User: The target is S-adenosylmethionine decarboxylase proenzyme from Alphaproteobacteria, and the binder is a 78-residue minibinder. How does the starting design sit?

Target: MAQRPSVATMPPSLEQEFPRSRPRLTTGMPTTVTSTPDYFIEEDGQVFAGRHVLADFWDCNNLDRADVIERAFRKAAMAAGATLLDIRLHRFPSSGGISGVAILAESHISIHTWPERGYAALDIFMCGACDPYRALPALREALHPARVQTHEQRRGLTP

Starting design: GMSAERMFIAFIDRIQERFREDNGGKRASLDEAERLYKLLQAWEAKFLSYAENNEIEDEDEFIDTMVDFFLDEFYASQ

Modelled complex:
């Protein structure tokens, strides 16, 4: 049985640093018209599975920091409206380069870094429930690229 | 001990998990996702500073308390 901690067990300074907001009555969620989880996008008379954003980040920092990249993936998934299922990162001993993926319910984010060149190759594929461009600010904040280039491809375009 | 960074990562995960629990298993809409992310950005520096500068005896309790405060603030907005 999970127990919720009480405020009385926390350090006294916690409330000074994080003042509690007044709770609102949270009776029921707003009723929303949600898209169904089929995830296909209809736009300009076309139907397709998702947007695939390829991003090149140049002159970056933190390209050998797996902890930084993991945090960035979690923030990026949150910002894009995606459901994060797992993260797998592999750091190569010689260069410190990282190859990795965030597995999302209907999409993914992948990265491969070259710290010795200051370069990261990013691949952001997301269905219509998510917005891959909203993932970019968290990634830019984490890696501090001086230059970003992107290319978008519609995937699963129906004839 | 977890580092402040690891605690923040766990905080992000539990926000998402608890949001879904509060909302019948449903993911955040894009508008809700944007609001969650902006609030997280506003919290990040304070969270990391607090976690770095204080001894936290029960990391799970701390993280759950912080998620409570975060979501209370999120739900209190508009």
């Amino acid at each position: 049985m999970a127990q919720r901690p009480s405020v009385a067990t926390m350090p006294p300074s916690l409330e000074q640093e994080f003042p509690r907001s007044r709770p609102r009555l949270t009776t029921g969620m707003p009723t929303t018209v949600t898209s169904t989880p089929d995830y296909f996008i209809e736009e300009d008379g076309q139907v397709f599975a998702g947007r695939h954003v390829l991003a090149d980040f140049w002159d970056c920092n933190n390209l050998d920091r797996a902890d930084v990249i993991e945090r960035a993936f979690r923030k990026a998934a949150m910002a894009a409206g995606a459901t994060l299922l797992d993260i797998r990162l592999h750091r190569f001993p010689s260069s410190g380069g990282i190859s990795g993926v965030a597995i999302l319910a209907e999409s993914h984010i992948s990265i491969h870094t070259w710290p010795e060149r200051g370069y990261a190759a990013l691949d952001i594929f997301m269905c219509g429930a998510c917005d891959p461009y909203r993932a970019l600010p968290a990634l830019r904040e984490a890696l501090h690229p001086a230059r970003v280039q992107t290319h978008e491809q519609r995937r699963g375009l129906t004839p | 001990g977890m580092s402040a960074e690891r605690m923040f990562i766990a905080f992000i995960d539990r926000i998402q998990e608890r949001f879904r629990e509060d909302n019948g298993g449903k993911r955040a809409s894009l508008d809700e996702a944007e609001r969650l992310y902006k609030l997280l950005q506003a919290w990040e520096a304070k969270f990391l500073s607090y976690a770095e500068n204080n001894e936290i005896e029960d990391e799970d309790e701390f993280i759950d308390t912080m998620v409570d405060f975060f979501l209370d603030e999120f739900y209190a907005s508009q």

Reply: The structures are computed, as is every verdict on whether a change helps, harms or preserves binding; nothing is measured. Binder helix 1 lies along target E70, R71, R74 and M78. Helix 2 runs from target C130 and R134 past K75 and M78 to F18, while helix 3 meets the target's N-terminal stretch, including M10, L14 and F18. This design is the first parent sequence, against which variants are compared until one improves on it.

User: What happens with D13E and E61M?

Reply: Together they are predicted to weaken binding greatly. In helix 1, E13 keeps the salt bridge to target R74. In helix 3, M61 loses the glutamate's hydrogen bond to target T9 and its packing against P5 and M10. That loss may matter, but the two changes are not separated.

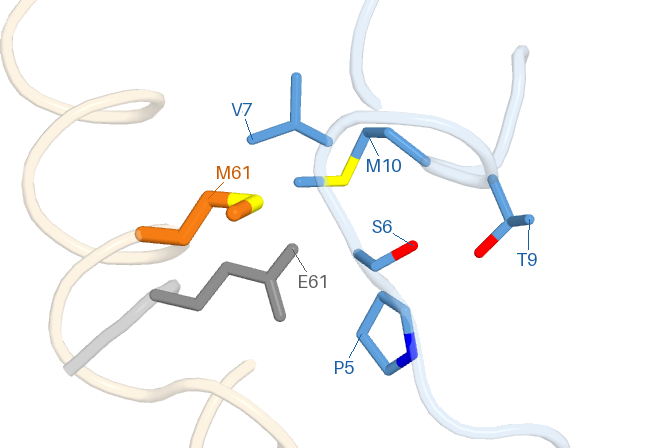
E61M near target P5, T9 and M10, with the old side chain gray, the new one orange and target residues blue. The close-ups each come from a single predicted structure, whose polar contacts are dashed; the description keeps to bonds found in a majority of the models.

User: And R6N?

Reply: It ranks lower. R6, in helix 1, forms a salt bridge with target E70, whereas the shorter, neutral asparagine finds no lasting partner. Binder F69 also loses contact with target L14. The missing charge pair is the likeliest cause.

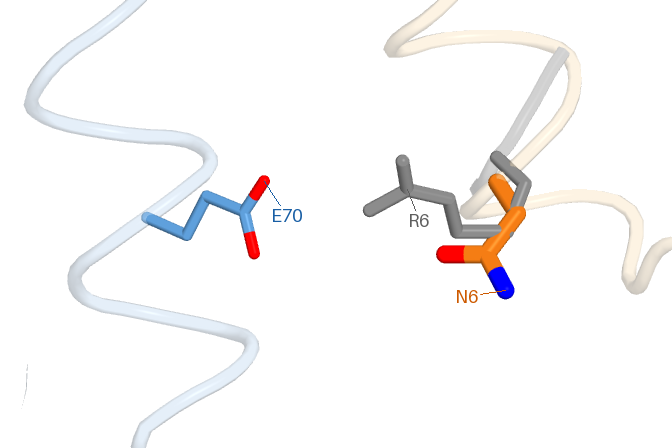
R6N beside target E70.

User: How does Q41N fare?

Reply: It is expected to enhance affinity and becomes the parent sequence. Q41, in helix 2, has no stable contact, but N41 hydrogen-bonds to target K75, and binder L40 now packs against that lysine too. Being one carbon shorter probably places the amide better.

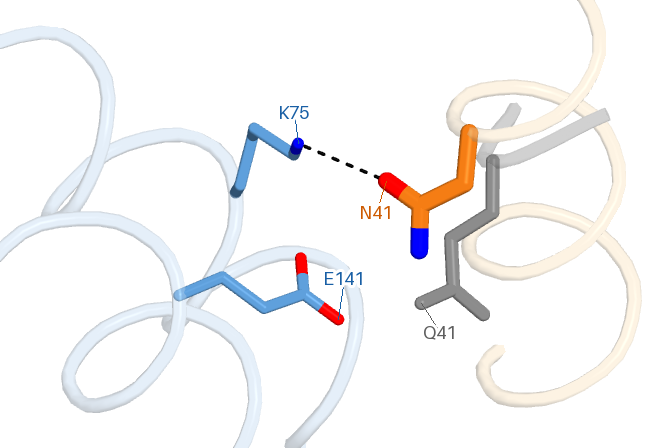
Q41N with target K75 and E141.

User: What about Q16F?

Reply: The calculation strongly disfavors it. Q16, in helix 1, rests against target M78, and with phenylalanine there is no reliable pose. Methionine often suits aromatic neighbors, so the rigid ring may simply lack room here.

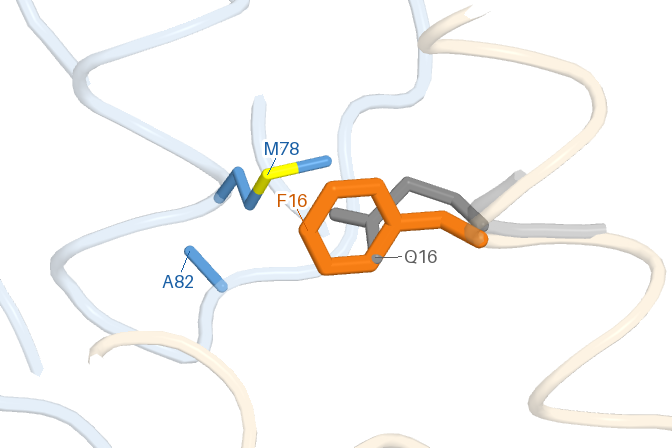
Q16F near target M78 and A82, with the variant laid onto the earlier pose.

User: Suppose I make I9D and E73Q.

Reply: That variant ranks higher and is the new parent sequence, retaining N41. In helix 1, I9 packs against target E70 and R74; D9 keeps the R74 contact and forms a salt bridge with target R71, while binder E5 and E44 lose theirs. E5 gains a backbone hydrogen bond to R71. Position 73, in helix 3, only grazes target S21 either way. An acid between two arginines is a plausible benefit, though neither change is tried alone.

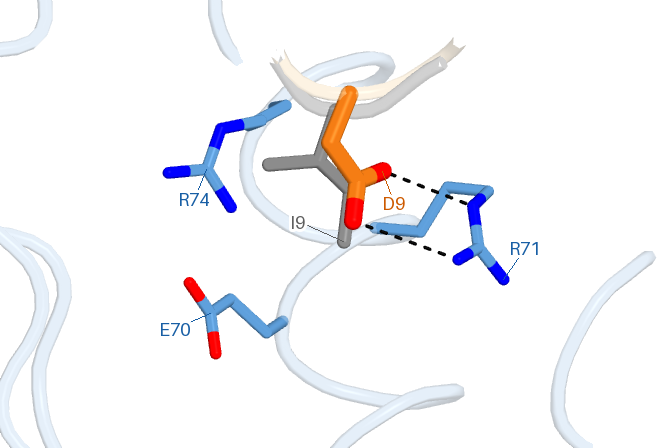
I9D among target E70, R71 and R74.

User: What do A33V and F47G do?

Reply: They are expected to reduce affinity sharply. In helix 2, A33 lightly touches target M78, A79 and G81, and F47 brushes target F18. The variant has no dependable pose. Valine might crowd the site, or glycine might destabilize the helix.

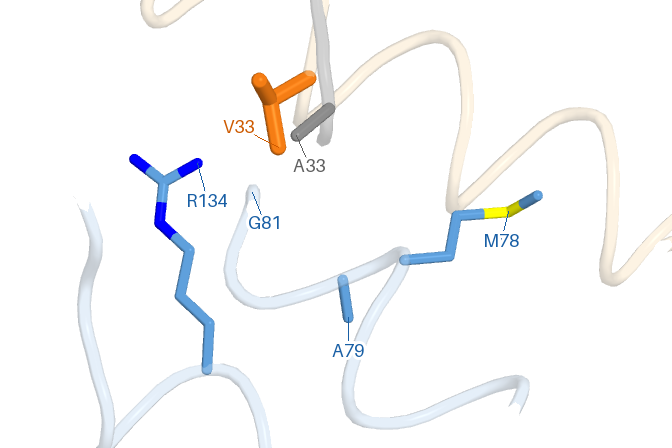
A33V near target M78, A79 and G81, with the variant laid onto the earlier pose.

User: And F69L with D72N?

Reply: Predicted binding is about the same, so the parent sequence stays. In helix 3, leucine loosens F69's packing against target M10, while N72 turns a faint contact into a hydrogen bond to the backbone of target S21. Binder Y50 and T65 lose contact with target P11 and M10, respectively. The gain and losses may cancel.

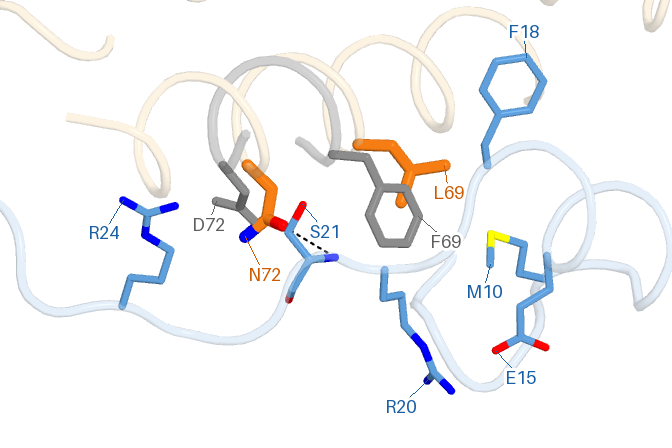
F69L and D72N near target M10, F18, R20 and S21.

User: How about W43E and Q73E?

Reply: The ranking hardly moves, and neither is kept. W43, in helix 2, packs against target F18, and Q73 skims target S21; neither glutamate holds a contact. The pose shifts, and binder K46, Y50 and T65 lose packing too. The contacts do not explain why this costs so little.

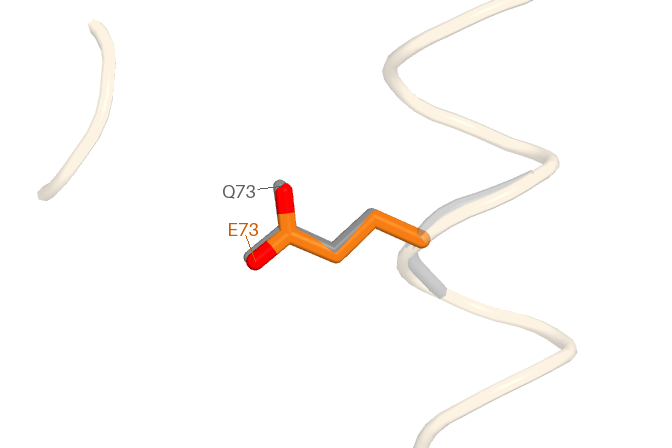
Q73E, with the old binder laid onto the new pose and no target residue close enough to draw.

User: What is the result of A33R and M66F?

Reply: This variant is expected to be a much weaker binder. It enlarges both A33, near target A79, and helix 3's M66, which packs against target L14 and F18. No trustworthy pose emerges. Crowding at position 33 would also fit the A33V result, but both variants carry a second change.

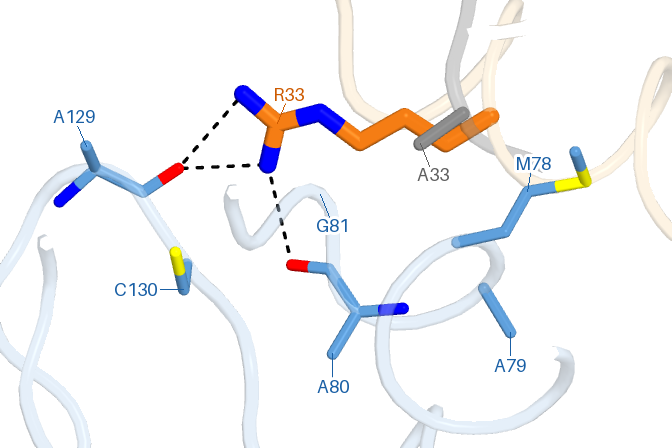
A33R near target M78, A79, G81 and C130.

User: And E44Q with Y50L?

Reply: The pair ranks far lower. In helix 2, E44 forms a salt bridge with target K75, and Y50 lies against target P11 and L14. The variant removes both the charge and the ring, and either could account for its uncertain pose.

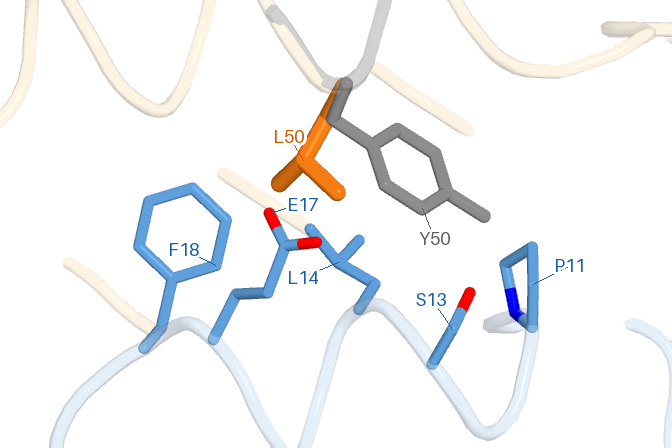
Y50L near target P11, L14 and F18, with the variant laid onto the earlier pose.

User: What about Y37A and F69P?

Reply: They are predicted to weaken binding severely. Y37, in helix 2, packs against target K75, A79 and A138 and hydrogen-bonds to the A138 backbone; alanine reaches only A79. P69 loses target M10 and may distort helix 3. Binder R20 gains a hydrogen bond to target T83, but packing is lost elsewhere.

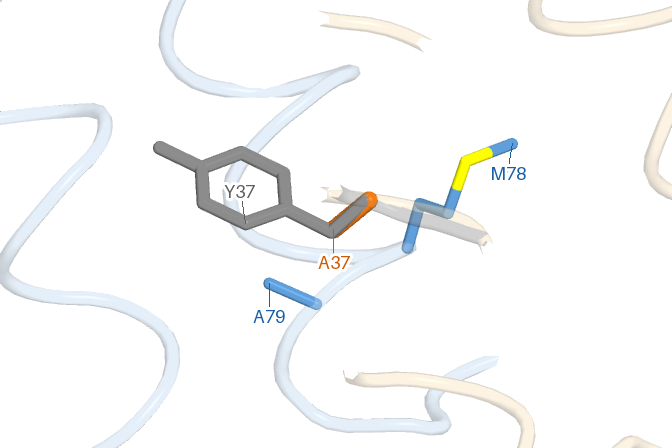
Y37A near target M78 and A79, with the old binder laid onto the new pose.

User: How do L30Y and L40W fare?

Reply: They are heavily disfavored by the calculation. In helix 2, L30 sits against target C130 and D131, with a backbone hydrogen bond to R134, and L40 sits against target K75 and M78. The variant cannot be placed reliably, perhaps because one or both rings are too bulky.

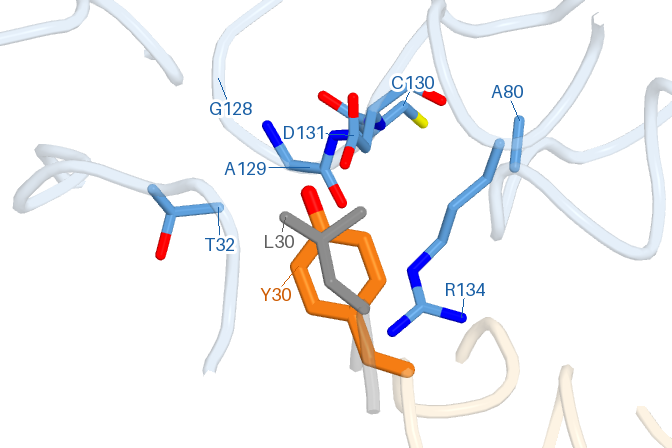
L30Y near target C130, D131 and R134.

User: And D9S with K46E?

Reply: Affinity is expected to fall. S9 still touches target R74 but loses the salt bridge to R71, which binder E44 picks up as the pose shifts. In helix 2, E46 gives up the lysine's packing against target F18. The result fits a preference for an acid at position 9 without proving it.

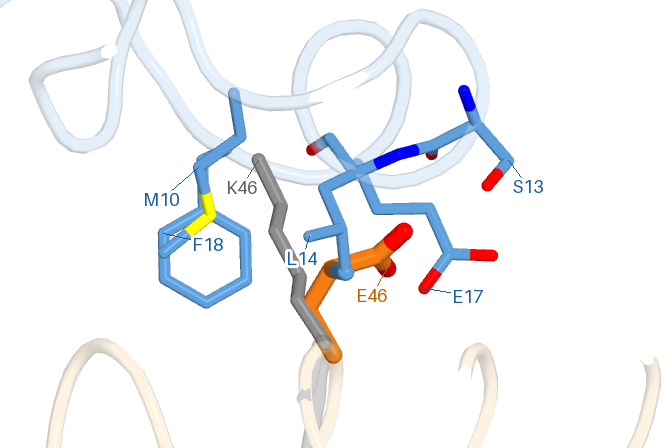
K46E near target M10, L14 and F18, with the old binder laid onto the new pose.

User: What do E34D and Y37M do?

Reply: They rank lower. In helix 2, the shorter D34 loses the salt bridge to target R134. M37 packs against target K75, M78 and A79 but loses A138, and has no hydroxyl to bond with its backbone. The pose shifts. Reach may matter at both positions.

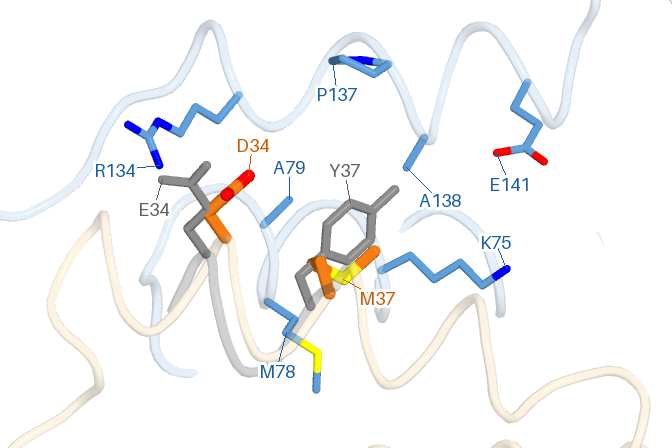
Y37M and E34D near target K75, A79, R134 and A138.

User: Suppose I try N23I and E34A.

Reply: The calculation predicts far weaker binding. Position 23, in helix 1, only grazes target M29 before and after, while A34 cannot form a salt bridge with target R134. Binder K26 gains contact with target V33. The lost salt bridge is again a suspect, though not isolated.

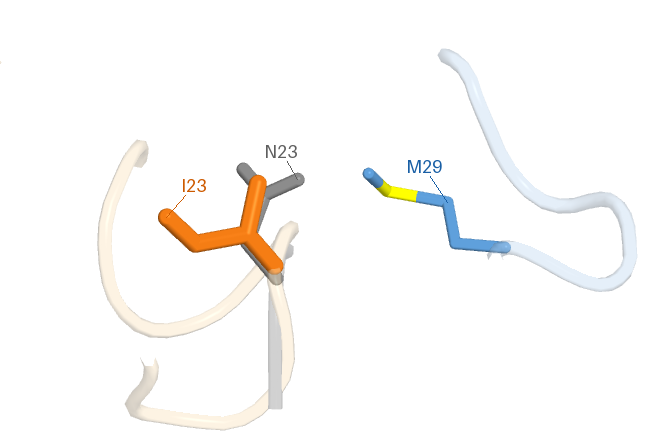
N23I beside target M29.

User: What about Q16K and E61N?

Reply: This variant ranks much lower. K16 trades packing against target M78 for a hydrogen bond to the backbone of target A82. E61 by now only brushes target A8 and T9; N61 packs against target V7, and binder T65 loses target M10. As with Q16F, a larger residue at position 16 may fit poorly.

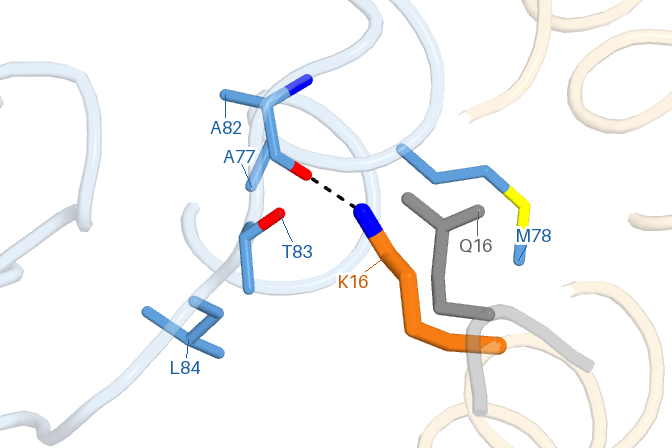
Q16K near target M78 and A82.

User: And F8T with E61Q?

Reply: They leave predicted binding essentially unchanged and are not kept. T8, in helix 1, packs against target R71 as the phenylalanine does, and Q61 has no lasting contact. Binder E5 and D9 gain salt bridges to target R71 and R74, though D9 nears acidic target E70 and some packing is lost. Neither the ring at position 8 nor the charge at 61 seems essential here.

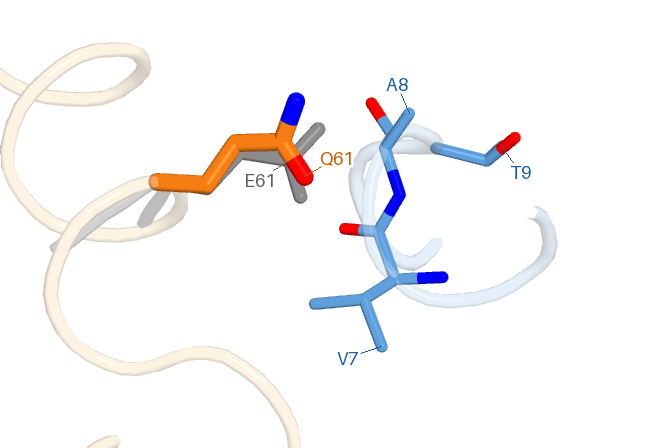
E61Q near target V7, A8 and T9.

User: Which design is best overall?

Reply: The one carrying I9D, Q41N and E73Q. It ranks far higher than the start, and its interface is predicted with confidence.

Final design: GMSAERMFDAFIDRIQERFREDNGGKRASLDEAERLYKLLNAWEAKFLSYAENNEIEDEDEFIDTMVDFFLDQFYASQ

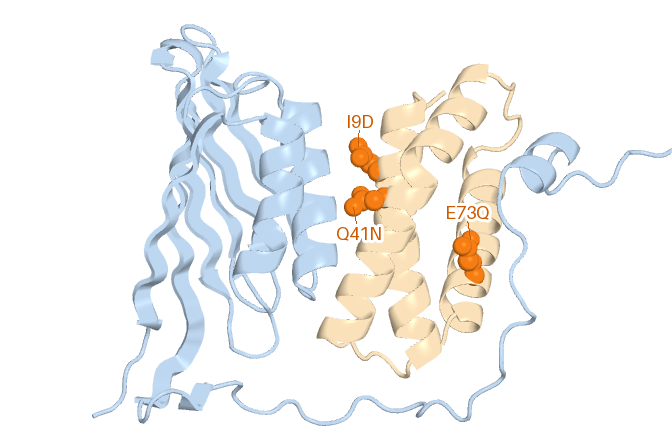
The final complex, with the target pale blue, the binder pale orange and side chains that differ from the start as orange spheres.

User: What does this target want from a binder?

Reply: The predictions favor matched charges and short polar groups around closely fitted packing. Single changes give the clearest evidence: binder R6 for target E70, N41 for target K75, and glutamine over phenylalanine at position 16, against target M78.

Paired changes suggest keeping binder acids D9, E34 and E44, facing target R71, R134 and K75, respectively, and D13 holds target R74 in the model. They also favor tyrosine at 37 to reach target A138, leucines at 30 and 40, a small residue at 33, and Y50 and M66 against target L14. Positions 8, 43 and 72 appear more forgiving.

The calculations discourage added bulk at 16, 30, 33 and 40, shortening E34 or Y37, and putting glycine or proline into the helices, although most of these warnings rest on pairs of changes.